Designing a minibinder against a complement factor H-related protein

This site mixes acidic side chains, exposed hydrophobic groups and open stretches of backbone. A helical binder must pair charges, cover greasy surface and replace the hydrogen bonds of the water it displaces, all in one pose.

The target is complement factor H-related protein 3-like from Sinocyclocheilus, possibly a single domain of it: MAEEATCTQDGWTPKPLCAVSGKCGPPPDVNDADTIELKKDEYNTGERVEYSCFNKYTLDLRPSFSKYLTCEQGEWRGKIRCLKPCTVTVEEMDRRGIELAYVNRQKMFIPHDDHISFMCQRGKVSGGVPLRPQCNDGVVTLPECVRQ

The starting design is a 93-residue minibinder: NSSGRIWTFEELLALTRAFLARAEQEEFKIALREIIARLEEYMQERRRIAEEKGEAAARRFERFKAAQLYKALARKYKRFGFESVDDAERRMQ

Folding the sequences together gives this model.
């Protein structure tokens, strides 16, 4: 009685039946990222695959994350995280009585960790929320300006 | 239109070459050239399959691989700021 096993999961059966020593299939789909090179069907142990975040997303550089996944004994190892941008529209700015402090009025994508500078629209004053908020992984607290 | 469509290698190659001709970003051009090279490789393999196993087997291979490459193309577009292949076609005009 022998079980057929792949090298990726079962390397430890009662009888070693693994015919593929440590090879991996295609690298996984990672949220908000893609591989830089076109994916292959098969990779050897030790090979690394580099990912790049989607446009406007920011690679998380904290020590537990990487831009690579590595094939190790049939499994893709590593963690890749892409941090979300914030989106600000003219409609939302108009509703809040604000505008961009130094560029023309248009939709803006703000990368993670970047600040956005606002000013109040003519005839309005700040309601107390800071006019230069920071984007945090897709979340930004927009200021509000109200009529005097 | 592009969603659910069955692509031939020749159709996908023509589409990808048209995008390459209009692309401006070097990194995007490199990605498109990779897809073209893989398509050409698969077209050679399709020919071998047709000769060895018949046209029905070759069409099955083509449908499977073309669908995979179309998905790869769509993901590359998101990396470069397009929402879909159709979005890229409209915006690069």
């Amino acid at each position: 009685m022998a079980e057929e096993a792949t090298c990726t999961q079962d390397g430890w059966t009662p009888k070693p039946l693994c015919a593929v020593s440590g090879k991996c299939g295609p690298p996984p789909d990672v949220n908000d990222a893609d591989t830089i090179e076109l994916k292959k069907d098969e990779y050897n142990t030790g090979e690394r695959v580099e990912y790049s975040c989607f446009n406007k997303y920011t690679l998380d550089l904290r020590p537990s994350f990487s831009k690579y996944l590595t094939c190790e004994q049939g499994e893709w190892r590593g963690k890749i995280r892409c941090l979300k941008p914030c989106t600000v529209t003219v409609e939302e700015m108009d509703r809040r009585g604000i505008e961009l402090a130094y560029v023309n009025r248009q939709k803006m994508f703000i990368p993670h960790d970047d600040h956005i500078s606002f000013m109040c629209q003519r005839g309005k004053v700040s309601g107390g929320v800071p006019l230069r908020p920071q984007c945090n992984d897709g979340v930004v607290t927009l200021p509000e300006c109200v009529r005097q | 239109n592009s969603s659910g469509r069955i692509w031939t290698f020749e159709e996908l190659l023509a589409l990808t070459r048209a995008f390459l001709a209009r692309a401006e970003q070097e990194e995007f051009k490199i990605a498109l050239r990779e897809i073209i090279a893989r398509l050409e490789e698969y077209m050679q393999e399709r020919r071998r399959i047709a000769e060895e196993k018949g046209e029905a087997a070759a069409r099955r291979f083509e449908r499977f691989k073309a669908a995979q490459l179309y998905k790869a193309l769509a993901r590359k577009y998101k990396r470069f700021g397009f929402e879909s292949v159709d979005d890229a076609e409209r915006r690069m005009q």

All structures and binding effects here are computed; none is measured. Each mutant is built on the running best, initially the starting design, and compared with it. Replaced residues are the binder's, and the partners they touch are the target's.

1. Problem: Arg38 (helix 2) rests on target Leu38 and hydrogen-bonds to the Lys39 backbone; Lys65 (helix 3) forms a salt bridge with Asp41. Assess whether Arg38→Gly with Lys65→Glu damages binding. Solution: It does; predicted binding suffers greatly, and no reliable pose emerges. Glycine offers no side chain, and glutamate probably repels Asp41.

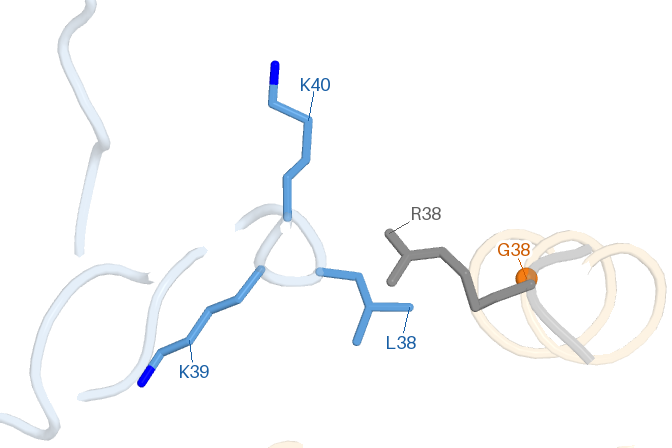
Arg38→Gly, overlaid on the earlier pose near target Leu38 and Lys39, with old side chains gray, new ones orange and target residues blue. Dashes in these pictures mark polar contacts in a single prediction; a bond that most other predictions lack is treated as absent in the text.

2. Problem: Glu34 (helix 2) contacts target Leu38 and hydrogen-bonds to its backbone; loop residue Gly81 grazes Asn55. Do Glu34→Asp, Arg38→Lys, Lys65→Glu and Gly81→Ala compromise recognition? Solution: Yes, predicted recognition is compromised. The pose shifts, positions 34 and 38 lose their hydrogen bonds, and the Asp41 salt bridge disappears. The shorter aspartate and lysine may not reach the backbone.

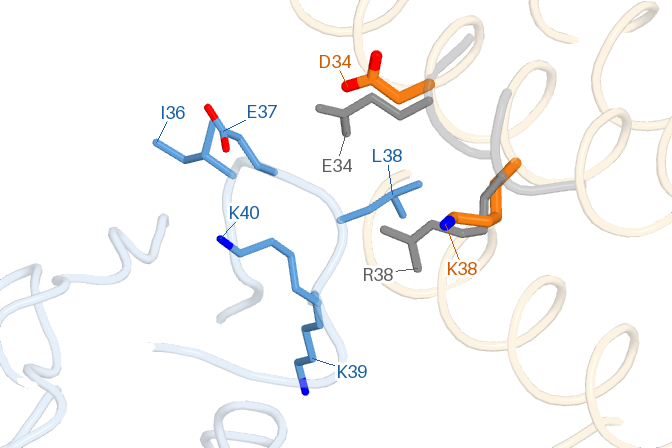
Glu34→Asp and Arg38→Lys beside target Glu37, Leu38 and Lys39.

3. Problem: On helix 3, Lys76 pairs with target Asp34 and bonds to the Thr35 and Ile36 backbone. Lys78 leans on Phe54, Arg79 on Ile36 and Ser52, and both make backbone bonds to Asn55. Summarise the binding consequence of Glu34→Met, Lys76→Val, Lys78→His and Arg79→Lys. Solution: Greatly reduced predicted binding, without a dependable pose. Valine cannot supply lysine's charge or hydrogen bonds, one plausible cause among several.

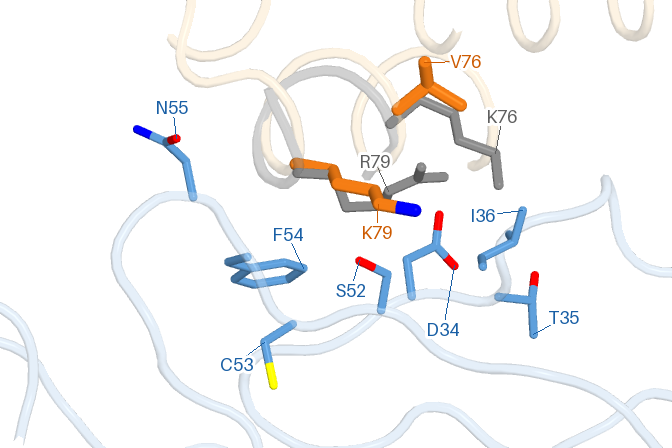
Arg79→Lys and Lys76→Val, overlaid on the earlier pose near target Asp34, Ile36 and Ser52.

4. Problem: Glu34 holds the target's Leu38 backbone, Phe80 (helix 3) brushes Asn55, and Glu24 (loop) and Ala66 (helix 3) have no lasting partner. Do Glu24→Lys, Glu34→Arg, Ala66→Ser and Phe80→Tyr weaken or strengthen association? Solution: They weaken it greatly in the prediction. Arg34 pairs with target Glu37 but leaves Leu38. Arg79 gains a bond to Ser52 but leaves Ile36, and Lys78 releases Asn55. The new polar contacts apparently cannot repay these losses.

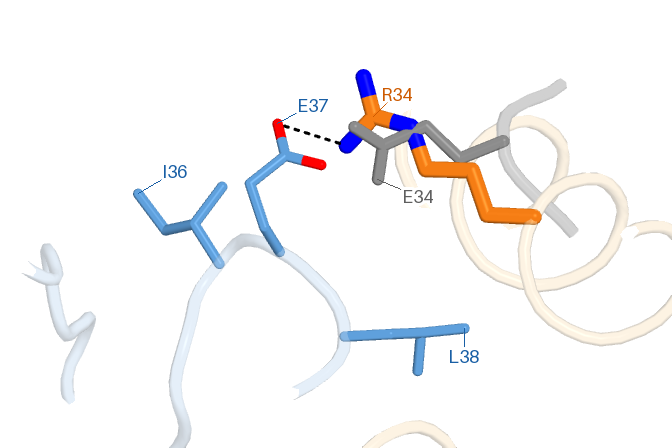
Glu34→Arg beside target Ile36, Glu37 and Leu38.

5. Problem: Arg75 (helix 3) bridges target Asp29 and Asp34 and bonds to the Val30 and Ala33 backbone; Lys76 shares Asp34. Assess whether Arg38→Lys, Lys65→Ser, Arg75→Asp and Lys76→Arg damage binding. Solution: They do; predicted binding falls sharply, and the pose becomes uncertain. An acid placed between target acids is a likely contributor.

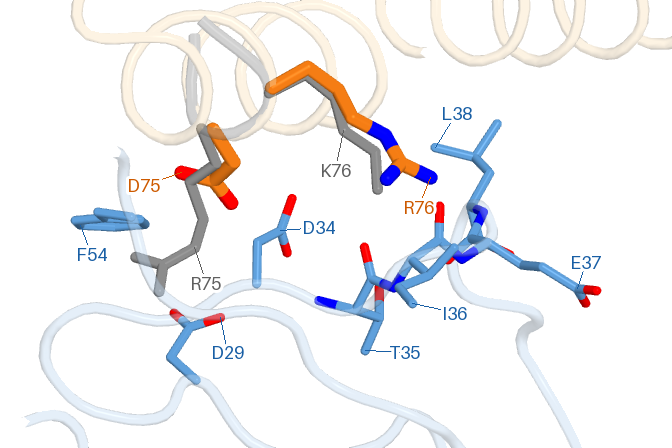
Lys76→Arg and Arg75→Asp, overlaid on the earlier pose near target Asp29 and Asp34.

6. Problem: Glu34 and Lys76 both hydrogen-bond to the target backbone. Do Glu34→Tyr and Lys76→Ile compromise recognition? Solution: Yes, severely in the prediction, with no credible pose. Isoleucine probably leaves target Asp34 and nearby carbonyls unsatisfied, though tyrosine's bulk may also interfere.

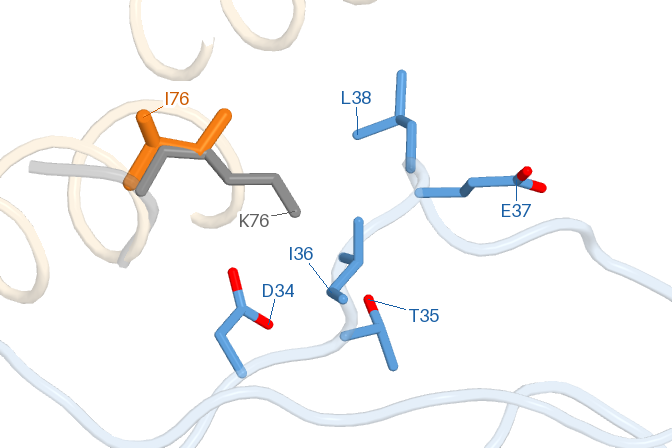
Lys76→Ile, overlaid on the earlier pose near target Asp34, Thr35 and Ile36.

7. Problem: Arg38 lies against target Leu38, and Arg79 against Ile36 and Ser52. Summarise the binding consequence of Arg38→Leu with Arg79→Lys. Solution: Much lower predicted binding, with no trustworthy pose. Leucine cannot bond to the target's Lys39 backbone, and lysine lacks arginine's flat guanidinium group; either loss could matter.

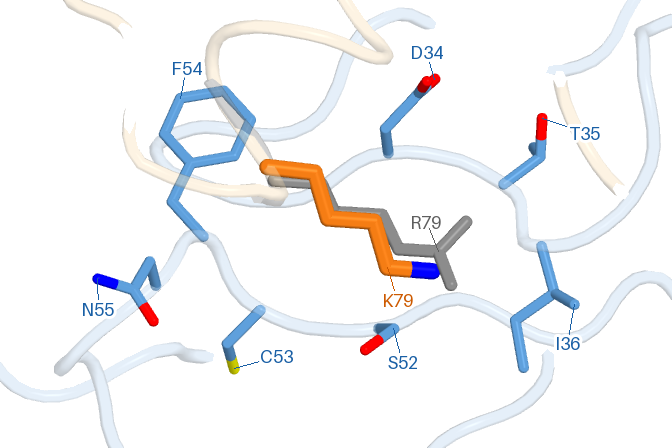
Arg79→Lys, overlaid on the earlier pose near target Ile36, Ser52 and Asn55.

8. Problem: Phe9 (helix 1) and Glu40 (helix 2) have no lasting target partner. Do Phe9→Leu and Glu40→Gln weaken or strengthen association? Solution: They strengthen it in the prediction, and this mutant becomes the running best. Neither new residue engages the target, and Lys78 loses its Asn55 bond, so the contacts do not explain the gain.

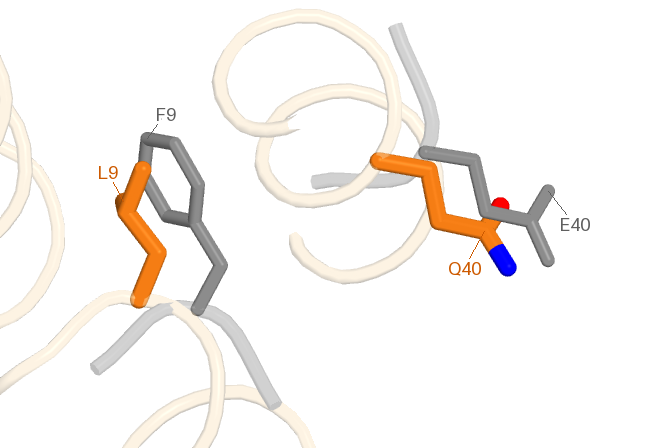
Phe9→Leu and Glu40→Gln, with no target residue near enough to draw.

9. Problem: On helix 3, Gln68 skims target Asp41, Leu69 skims Leu38, Arg75 contacts Asp29 and Asp34, and Lys78 rests on Phe54. Assess whether Gln68→Ala, Leu69→Trp, Arg75→Pro and Lys78→Arg damage binding. Solution: They do; predicted binding suffers heavily, and no convincing pose remains. Proline removes the charge and may distort the helix.

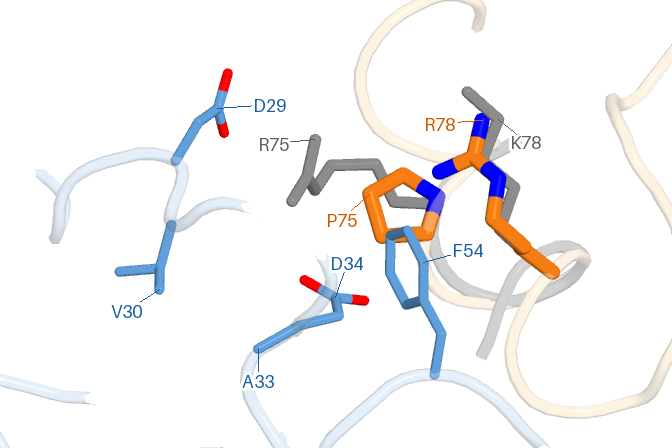
Arg75→Pro and Lys78→Arg, overlaid on the earlier pose near target Asp29, Asp34 and Phe54.

10. Problem: Lys71 (helix 3) pairs with target Asp29, and Arg79 now bonds to the Ile36 backbone. Do Lys71→Ile and Arg79→Trp compromise recognition? Solution: Yes, predicted recognition drops steeply, and the pose is unresolved. Trading both positive charges for hydrophobic groups probably suits this acidic site poorly.

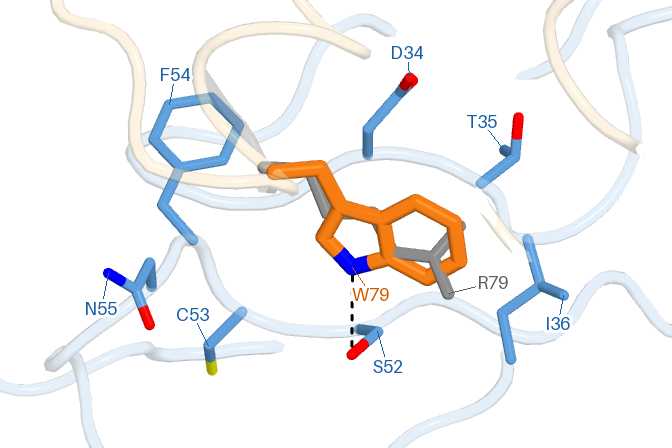
Arg79→Trp near target Ile36, Ser52 and Phe54.

11. Problem: Ile35 (helix 2) covers target Leu38, while Arg75 joins Asp34 and nearby backbone. Summarise the binding consequence of Ile35→Asp with Arg75→Lys. Solution: Greatly reduced predicted binding, with no settled pose. Aspartate would put a charge against leucine, and lysine may be unable to reproduce arginine's spread of hydrogen bonds.

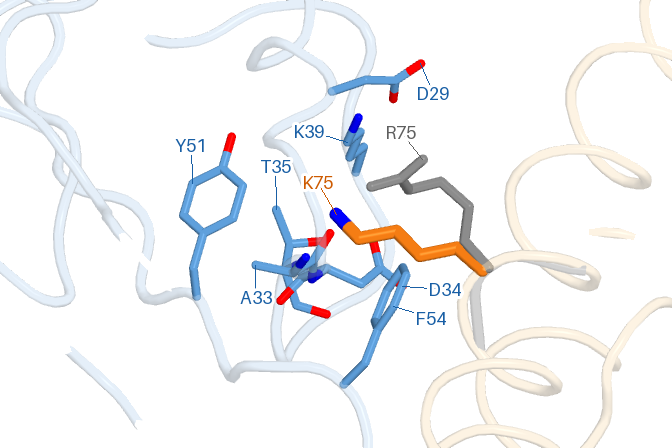
Arg75→Lys, overlaid on the earlier pose near target Asp29, Ala33 and Asp34.

12. Problem: Glu34 and Arg79 bond to the backbone of target Leu38 and Ile36, respectively. Do Glu34→Met and Arg79→Trp weaken or strengthen association? Solution: They are predicted to weaken it greatly. Met34 still touches Leu38, Trp79 adds contact with Phe54 and bonds to Ser52 and the Cys53 backbone, and binder Phe64 reaches Trp12. Yet both original bonds vanish and Lys76 fits less closely against Asp34, which may outweigh the additions.

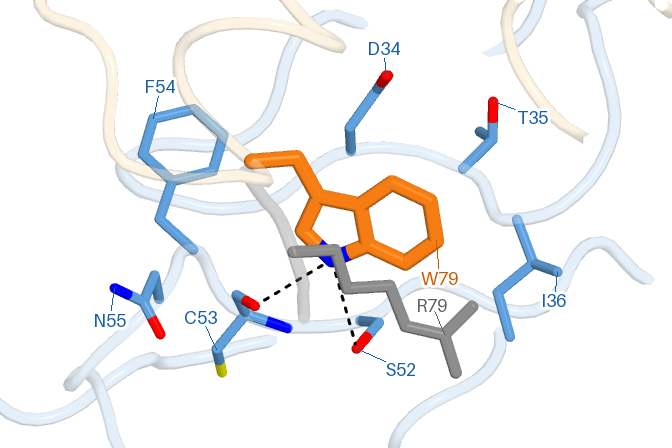
Arg79→Trp beside target Ile36, Ser52, Cys53 and Phe54.

13. Problem: Glu27 (helix 2) lightly touches target Ile36, and Lys71 pairs with Asp29. Assess whether Glu27→Lys with Lys71→Leu damages binding. Solution: It does; predicted binding is far poorer. The binder docks differently, with Lys27 bonding to Ser52 and the Cys53 backbone and Leu71 unengaged. Losing the Asp29 salt bridge may help unseat it.

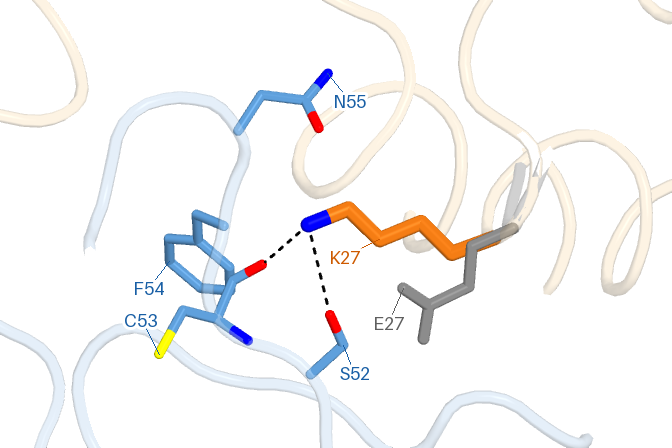
Glu27→Lys near target Ser52 and Cys53, with the old binder overlaid on the new pose.

14. Problem: Arg75 pairs with target Asp34, and Lys78 lies along Phe54. Do Arg75→Phe and Lys78→Tyr compromise recognition? Solution: Yes, predicted recognition is badly compromised. Both rings meet Phe54, but the pose shifts and Arg79 loses its Ile36 and Asn55 bonds. Aromatic contact seems a poor substitute for Arg75's polar network.

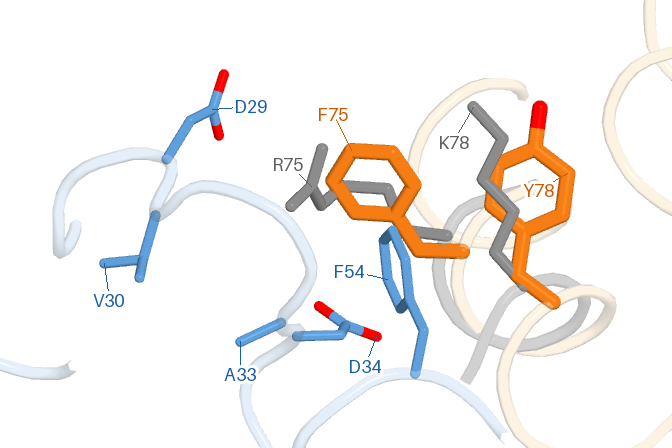
Arg75→Phe and Lys78→Tyr beside target Asp34 and Phe54.

15. Problem: Ile35 touches target Leu38, and Arg75 spans Asp29 to Asp34. Summarise the binding consequence of Ile35→Val with Arg75→Gly. Solution: Reduced predicted binding. Valine keeps the Leu38 contact, while glycine only grazes Asp34 and Phe54, making Arg75's lost bonds the likelier cause. The decline is milder than in other position 75 mutants, although their accompanying replacements differ.

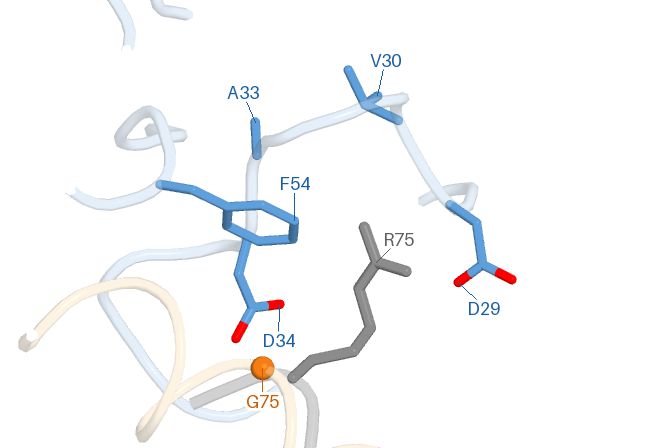
Arg75→Gly near target Asp29, Asp34 and Phe54.

16. Problem: Lys65 pairs with target Asp41; Ala56 and Tyr77 (helix 3) and Phe82 (loop) have no lasting partner. Do Ala56→Gly, Lys65→Arg, Tyr77→Phe and Phe82→Tyr weaken or strengthen association? Solution: They are predicted to strengthen it, and this mutant becomes the running best. Arg65 keeps the salt bridge, and binder Ile49, Phe61 and Phe64 gather around target Trp12, though Arg79 releases Asn55. Burying tryptophan may explain the gain, but no single replacement can be credited.

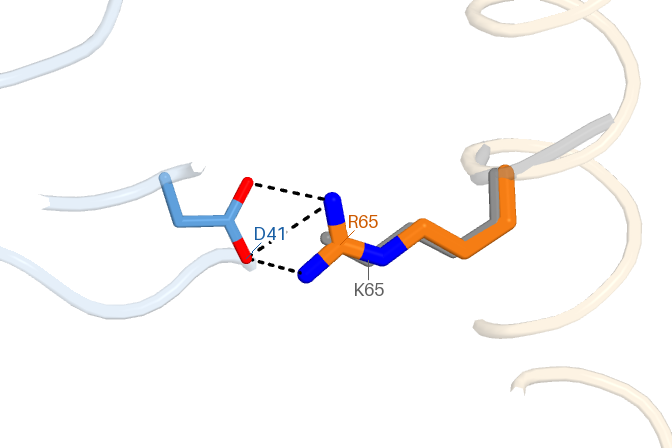
Lys65→Arg beside target Asp41, with the old binder overlaid on the new pose.

17. Problem: Tyr42 (helix 2) brushes target Asp41, Ala57 (helix 3) brushes Trp12, and Arg75 and Lys76 share Asp34. Assess whether Tyr42→Phe, Ala57→Ile, Arg75→Lys and Lys76→Trp damage binding. Solution: They do; predicted binding suffers greatly, with no reliable pose. Altering both of Asp34's charged partners probably disrupts the centre of the interface.

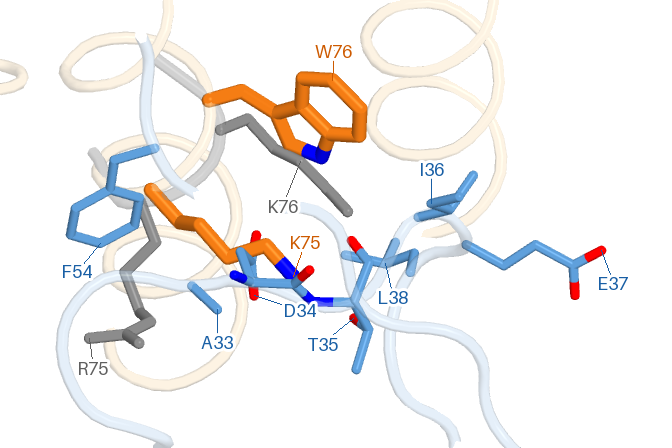
Arg75→Lys and Lys76→Trp, overlaid on the earlier pose near target Asp34, Thr35 and Ile36.

The best design overall is mutant 16, which also carries mutant 8's replacements and has a confidently predicted interface: NSSGRIWTLEELLALTRAFLARAEQEEFKIALREIIARLQEYMQERRRIAEEKGEGAARRFERFRAAQLYKALARKFKRFGYESVDDAERRMQ

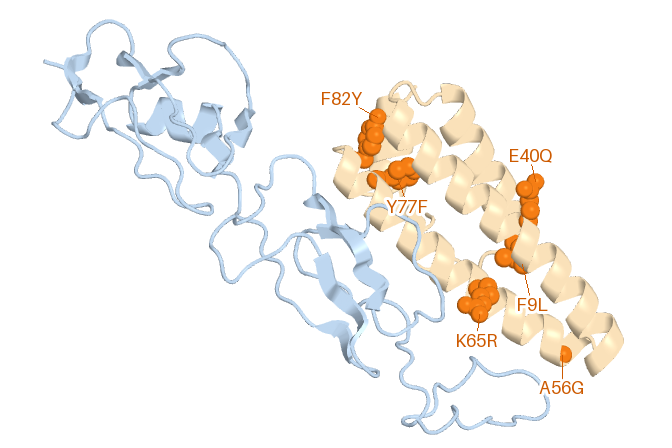
The final complex, with the target pale blue, the binder pale orange and side chains changed from the start as orange spheres.

The predictions favor positive side chains facing the target's acids: Arg75 at Asp29 and Asp34, Lys76 at Asp34, Lys71 at Asp29, and arginine or lysine at position 65 for Asp41. Arg75, Lys76, Glu34 and Arg38 also supply hydrogen bonds to the target backbone, while Arg79 covers Ile36 and Ser52 and Lys78 meets Phe54 and Asn55. Hydrophobic groups suit target Leu38, served by Ile35 and Leu69, and Trp12, served by Ile49, Phe61 and Phe64.

The predictions disfavor acids facing target acids, charge at position 35, and hydrophobic replacements for the backbone-bonding residues. Even mutants containing arginine-for-lysine or lysine-for-arginine swaps at positions 38, 75, 76 or 79 fare worse. Because every mutant combines replacements, these preferences for individual positions remain inferences.